# Substitutions at a nanobody interface with a tyrosine recombinase

Target, a tyrosine recombinase from Enterobacterales (possibly a single domain): MPNRRYLTESEVHRLLVAAKQGRNPERDCCLIWMCYIHGCRVSEISHWRLSDVDFASECIYIHRLKNGFSTIHPLYPIEKEVLFSWIAKRSSYKNAESDWVFLSRNGNRISRQVMTPTY

Starting nanobody: QVQLVESGGGLVQAGGSLRLSCAASGSISNFLVMGWYRQAPGKQRELVAVITSIGKTNYADSVEGRSTISSDNAKNTVYLQLSSLKPEDTAVYYCNAIRDYRYYDGGERRYWGQGTQVTVSS

Predicted complex (target, then binder):
């Protein structure tokens, strides 16, 4: 099914607890936070590129898949923390030279399967 | 364009220590992440350690506990301290950096140094 409404705070907490115990805690925690903060679907976030992150200006360019609009979003402190923790860990994944922010362990751009199971 | 120049490699006895340096020709604050990879003969290049612009680090399992990566923005230099060296640490060590998007001019996003040889004798 297409994704439904935005995540609630309770859903985010539960997902973060599960992610911290999973195989890819830094990646999955970052993904969950970004979905929550930006109201984005995984399919949108899976297309984020490292080249869209501007640390010096503390912002990220967010591209929407369906209509091509781009927005500039400031990075809140929690976003900086989880994003850069993931970026550091990401360097140990296959194909870390890729510009995709989120990688599978096989070095591919992540897919919607990362959020399984979800409610 | 940014140049990355490694130094500090050489021959060292097992159990010894080395500090590798990577000097950048421009400001290292312009990079999202910098770090070190290594390649032994006949093997694929592998991550050793990285440091992000805000100080988050990641280490390969093979060097965790016996390596430290750090940066000095004033000197535009990233350091890798290796200790308790083993013969299997013998490799060419390469500095690597990924440019912050603001400083991307349509050229390279990832930069490599030319490498510095580390040889660990028994």

The site centred on a target helix carrying Phe84, Ile87 and Ala88. The nanobody's CDR2 lay along it, with CDR1 alongside, while CDR3 reached the target's acidic loop residues Asp54, Glu97 and Asp99.

All structures and outcomes here were computed, not measured, with each change judged by how a structure predictor rated the interface. Numbering is sequential along each chain and follows no antibody scheme. Each step modified the working design, meaning the best one so far.

## 1. Arg102Ile

Arg102 in CDR3 rested against target Asp54 and formed a salt bridge with it. Isoleucine brought a large predicted gain and was kept. It still touched Asp54, while binder Asp100 picked up target Phe55. The loop may have settled better without the arginine, though the contacts hardly explain so large an effect.

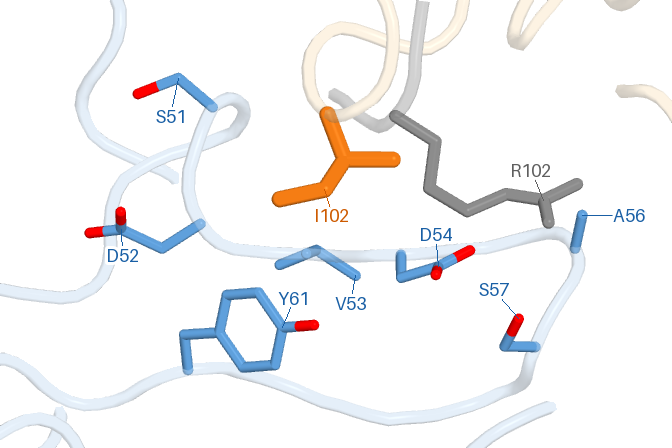
Arg102Ile near target Asp54, Ala56 and Ser57, with the old side chain gray, the new one orange and target residues blue. Only one of the repeated predictions is pictured each time, with dashes for its possible hydrogen bonds; a bond that most other predictions lack is treated as absent in the text.

## 2. Asp100Asn + Arg109Pro

In CDR3, Asp100 hydrogen-bonded to the backbone of target Phe55, despite the like charge of target Asp54 nearby. Arg109 only grazed target Ser51 and Asp99. The pair ranked lower and was dropped. Asn100 bonded to Asp54 but let go of Phe55, and Pro109 made no lasting contact. The backbone bond may have been worth more than relief from repulsion.

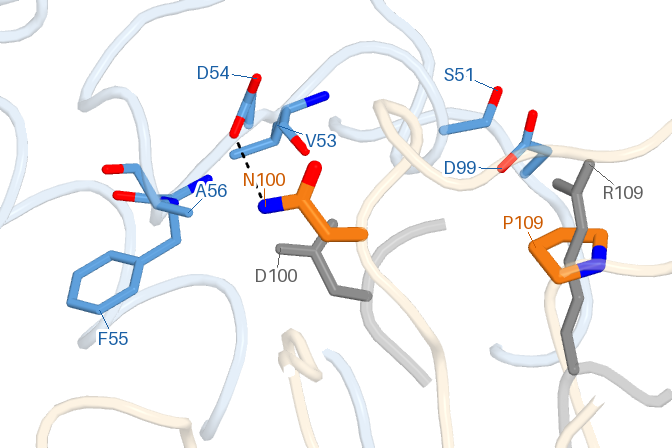
Asp100Asn + Arg109Pro with target Asp54, Phe55 and Asp99.

## 3. Ile98Arg + Ile102Arg + Arg110Tyr

Of these CDR3 residues, Ile98 had no consistent partner, Ile102 leaned on target Asp54, and Arg110 brushed target Ala96 and Glu97. The variant ranked higher and became the working design.

Arg98 lay against target Leu50 and Glu97 and hydrogen-bonded to the target backbone at Ala96, Glu97 and Ser98. Tyr110 covered target Ala96 and Glu97, and the restored Arg102 bonded to target Ser57. Arginine's reach and multiple donors plausibly suited the loop facing position 98, but the three contributions cannot be separated.

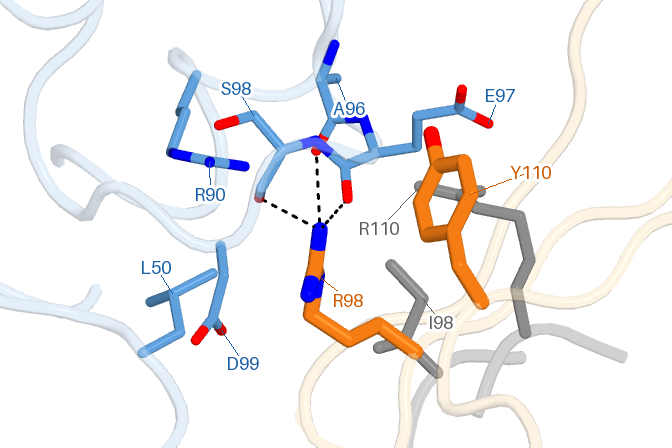
Ile98Arg + Arg110Tyr with target Leu50, Arg90 and Ala96 through Asp99.

## 4. Leu32Ile + Thr52Trp + Asp100Trp

Leu32 in CDR1 touched target Phe55, Phe84 and Ile87, and Thr52 in CDR2 sat on target Phe84 and Ala88. Asp100 bonded to the target backbone at Phe55 and Ala56. The predicted loss was large, and the variant could not be placed reliably. Two tryptophans probably overfilled spaces suited to small residues.

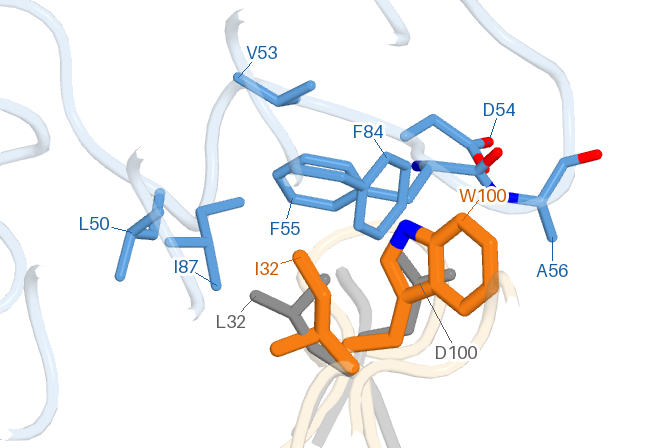
Asp100Trp + Leu32Ile, overlaid on the earlier pose, with target Phe55, Phe84 and Ile87.

## 5. Asn58Phe

Asn58 in CDR2 contacted target Ala88 and Lys89 and hydrogen-bonded to the Ala88 backbone. Phenylalanine ranked lower. The ring kept both neighbours but could not supply the bond, which suggests that packing alone was not enough here.

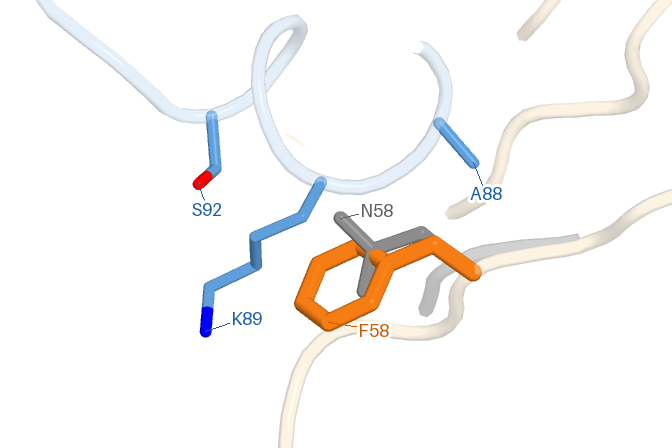
Asn58Phe beside target Ala88, Lys89 and Ser92.

## 6. Ser53Pro + Arg102Glu + Arg109Pro

Ser53 in CDR2 skimmed target Phe84, Arg102 engaged target Asp54, Ala56 and Ser57, and Arg109 formed a salt bridge with target Asp99. The ranking hardly moved, so the working design stayed. Pro53 settled against target Phe55 and Phe84, while Glu102 and Pro109 disengaged. Either the new packing offset those losses, or the two arginines contributed little.

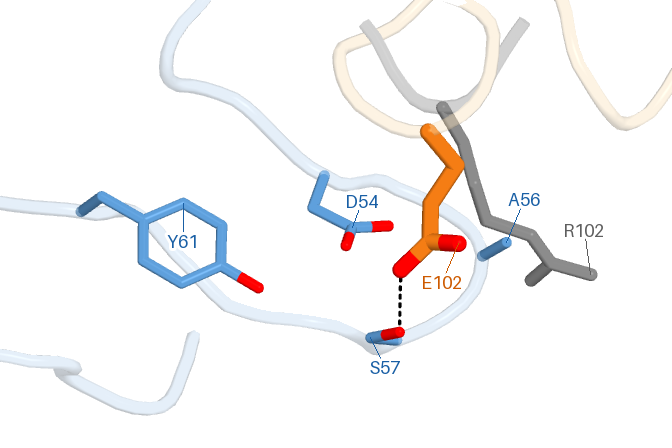
Arg102Glu with target Asp54, Ala56, Ser57 and Tyr61.

## 7. Leu32Gln + Thr52Ser + Arg109Lys

Leu32 and Thr52 shared the nonpolar patch around target Phe84, and Arg109 paired with target Asp99. This combination ranked far lower and yielded no dependable binding geometry. Lysine preserved the charge, so the likelier causes were a polar amide on that patch and the loss of threonine's methyl group.

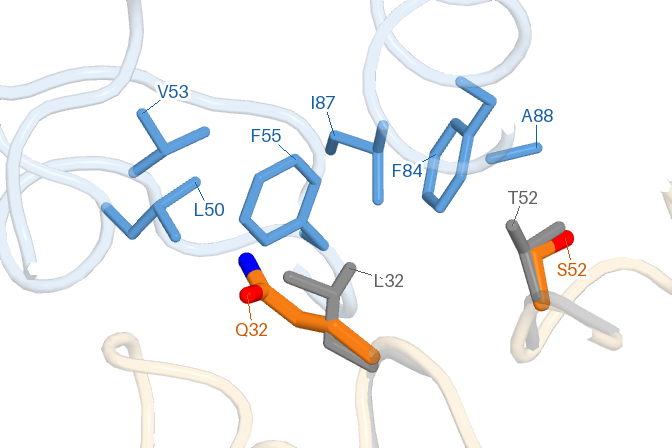
Leu32Gln + Thr52Ser, overlaid on the earlier pose, with target Phe55, Phe84, Ile87 and Ala88.

## 8. Thr57Ser

Thr57 in CDR2 made only glancing contact with target Ala88. Serine gave a predicted loss. Its own contact was unchanged and does not explain the result, although elsewhere binder Asp100 and Arg102 lost their bonds to target Phe55 and Ser57, respectively.

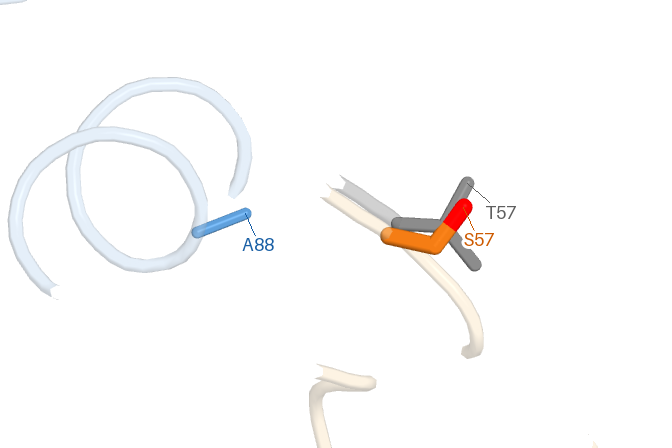
Thr57Ser next to target Ala88.

## 9. Val33Asp + Val50Ile + Tyr110Leu

Val33 in CDR1 rested on target Ile87, Val50 in CDR2 on target Ala88 and Ser91, and Tyr110 on target Ala96 and Glu97. A large predicted loss followed. The nanobody shifted position, and none of the new side chains held a contact. A charge facing Ile87, extra bulk against the helix, or both may have dislodged it.

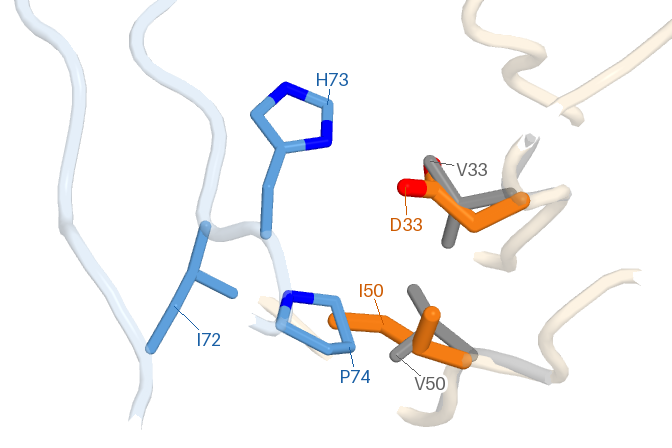
Val50Ile + Val33Asp, with the earlier binder overlaid on the variant's pose, and target Ile72, His73 and Pro74.

## 10. Arg98Phe + Asp100Leu

Both residues hydrogen-bonded to the target backbone, Arg98 at Ala96 through Ser98 and Asp100 at Phe55 and Ala56. The variant ranked far lower. Phe98 still touched target Leu50 and Leu100 still touched target Phe55, but the bonds were gone. These target loops apparently needed polar partners.

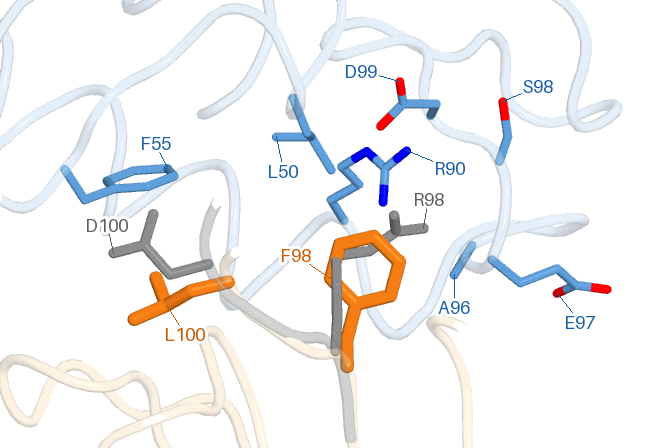
Arg98Phe + Asp100Leu with target Leu50, Phe55 and Ala96 through Asp99.

## 11. Ser53Ile + Arg99Pro

Ser53 scarcely reached target Phe84, and Arg99 in CDR3 had no regular contact. Together the substitutions gave a predicted gain, and both were carried forward.

Ile53 packed against target Phe55 and Phe84, binder Ile54 also reached Phe55, and binder Leu32 traded target Phe55 and Ile87 for Val53. Covering two aromatic rings with a hydrophobic side chain is a plausible benefit, although Pro53 had made the same contacts in step 6 without a net gain. Pro99 stayed off the target but may have helped by stiffening CDR3.

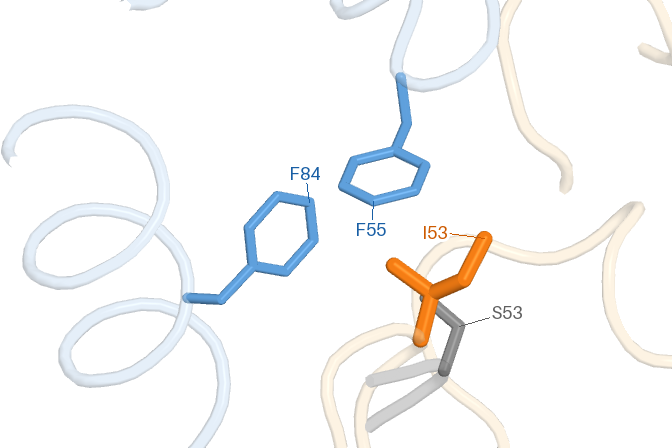
Ser53Ile beside target Phe55 and Phe84.

## 12. Thr52Phe + Lys56Leu + Arg109His

Thr52 sat on target Phe84 and Ala88. Lys56 in CDR2 crossed target Phe84 and Ser85 to form a salt bridge with Glu81, and Arg109 paired with target Asp99. The design ranked far lower, with no convincing placement. As in step 4, an aromatic residue at 52 may have been too large, though losing the charge pairs could also have mattered.

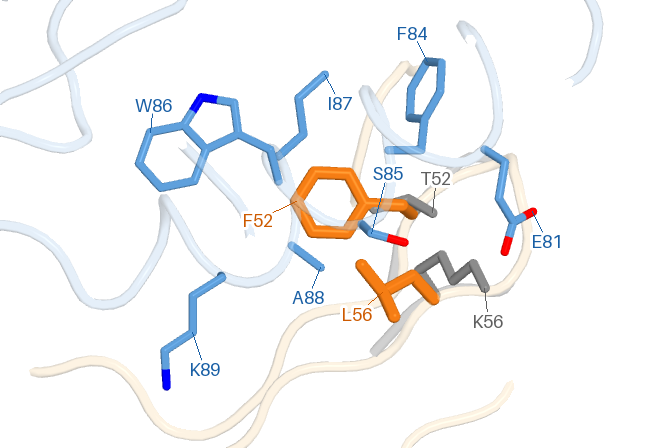
Thr52Phe + Lys56Leu, overlaid on the earlier pose, with target Glu81, Phe84, Ser85 and Ala88.

## 13. Leu32Ile + Arg98Met + Arg109Pro

Leu32 touched target Val53 and Phe84. Arg98 bonded to the target backbone at Glu97 and Ser98 and, like Arg109, paired with target Asp99. The outcome was a predicted loss. Ile32 stayed on the hydrophobic patch, but Met98 retained only target Leu50, and both salt bridges vanished. Losing Arg98's polar head seems the likeliest cause, though it was not tested alone.

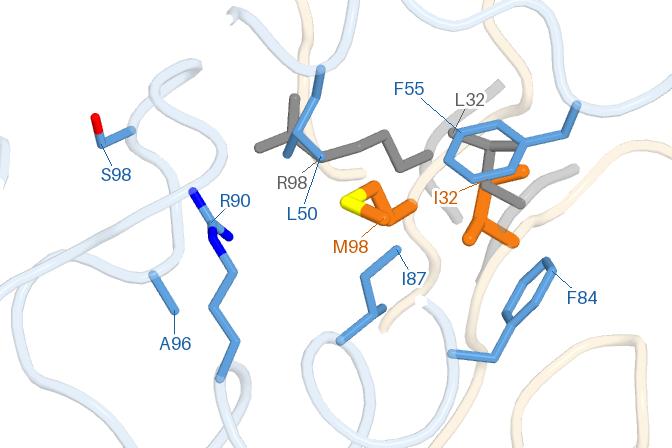
Arg98Met + Leu32Ile with target Leu50, Phe55, Phe84 and Ser98.

## 14. Asn58Arg + Asp100Phe + Tyr101Met

Asn58 bonded to target Ala88, Ser91 and Ser92, and Asp100 to target Phe55 and Ala56. Tyr101 in CDR3 lay on target Asp52, Asp54 and Tyr61, sharing a backbone hydrogen bond with target Val53. The predicted loss was large, and the binding geometry changed.

Arg58 found target Glu26 but sat near the positive target Lys89. Phe100 kept only its packing, and Met101 lost touch. The new salt bridge apparently could not replace the hydrogen bonds.

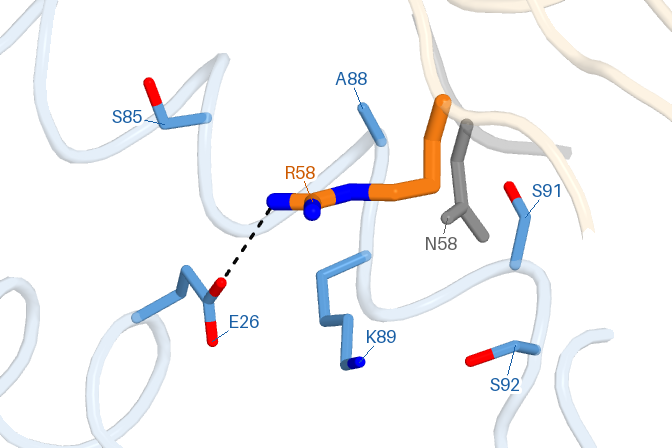
Asn58Arg with target Glu26, Ala88, Lys89, Ser91 and Ser92.

## 15. Asp100Val

Asp100 packed against target Asp54 and Phe55 while bonding to the adjacent backbone. Valine ranked lower, keeping only the Phe55 contact. This single substitution supports what steps 2 and 10 had suggested, that aspartate's backbone bonds outweighed its repulsion from Asp54.

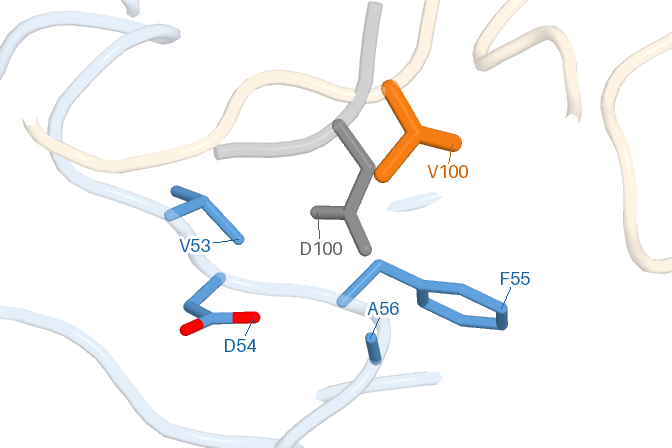
Asp100Val with target Val53, Asp54, Phe55 and Ala56.

## 16. Val50Trp

Val50 faced the small target residues Ala88 and Ser91. Tryptophan produced a large predicted loss, leaving the complex without a reliable model. The helix probably lay too close to admit an indole ring.

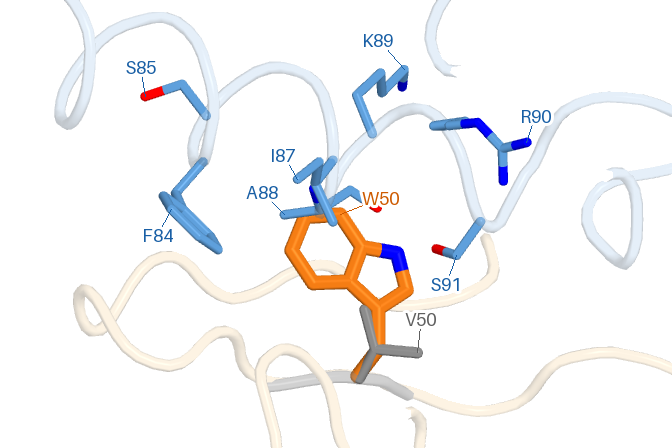
Val50Trp, overlaid on the earlier pose, with target Ile87, Ala88 and Ser91.

## 17. Thr57Asn + Arg109Pro

Thr57 grazed target Ala88, while Arg109 lay against target Asp99 in a salt bridge. The variant ranked about level and was not adopted. Asn57 remained peripheral and Pro109 gave up the bridge, suggesting, as in step 6, that this charge pair was dispensable.

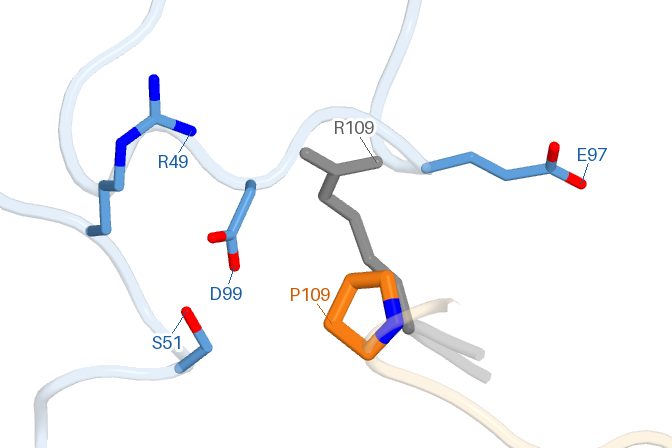
Arg109Pro with target Arg49, Ser51, Glu97 and Asp99.

## The resulting design and what the target wants

The best design came from step 11 and ranked far higher than the start, with a confidently predicted interface. It carried Ser53Ile + Ile98Arg + Arg99Pro + Arg110Tyr, position 102 having returned to arginine.

Final nanobody: QVQLVESGGGLVQAGGSLRLSCAASGSISNFLVMGWYRQAPGKQRELVAVITIIGKTNYADSVEGRSTISSDNAKNTVYLQLSSLKPEDTAVYYCNARPDYRYYDGGERYYWGQGTQVTVSS

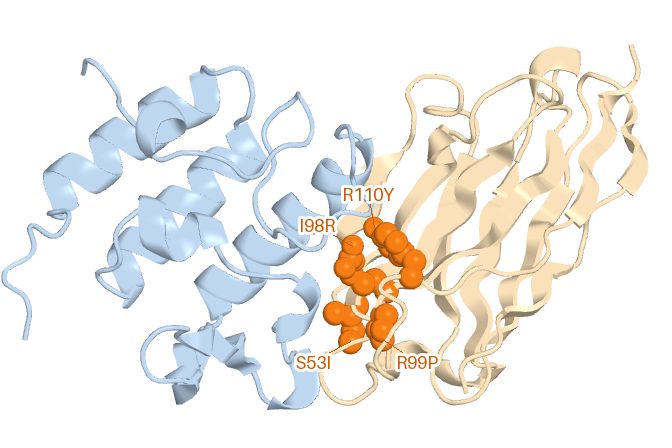
The final complex, with the target pale blue, the binder pale orange and side chains that differ from the start as orange spheres.

The predictions favored a close-fitting, largely nonpolar centre. Binder Leu32, Val33, Ile53 and Ile54 covered the patch formed by target Phe55, Phe84 and Ile87, while compact Val50 and Thr52 lay against target Ala88. At the edges, Lys56 paired with target Glu81, and Tyr101 and Tyr110 rested on the acidic loops, though none of these three was tested alone.

Around that centre, the predictions favored side chains that hydrogen-bond to the target backbone: Asn58, Arg98 and Asp100. Binder positions 102 and 109 looked more permissive, even where they offered salt bridges.

The changes to avoid were great bulk at 50, nonpolar replacements at 58 or 100 and, for unclear reasons, serine at 57. Combined substitutions also argued against aromatics at 52, polar residues at 32 or 33, and nonpolar residues at 98.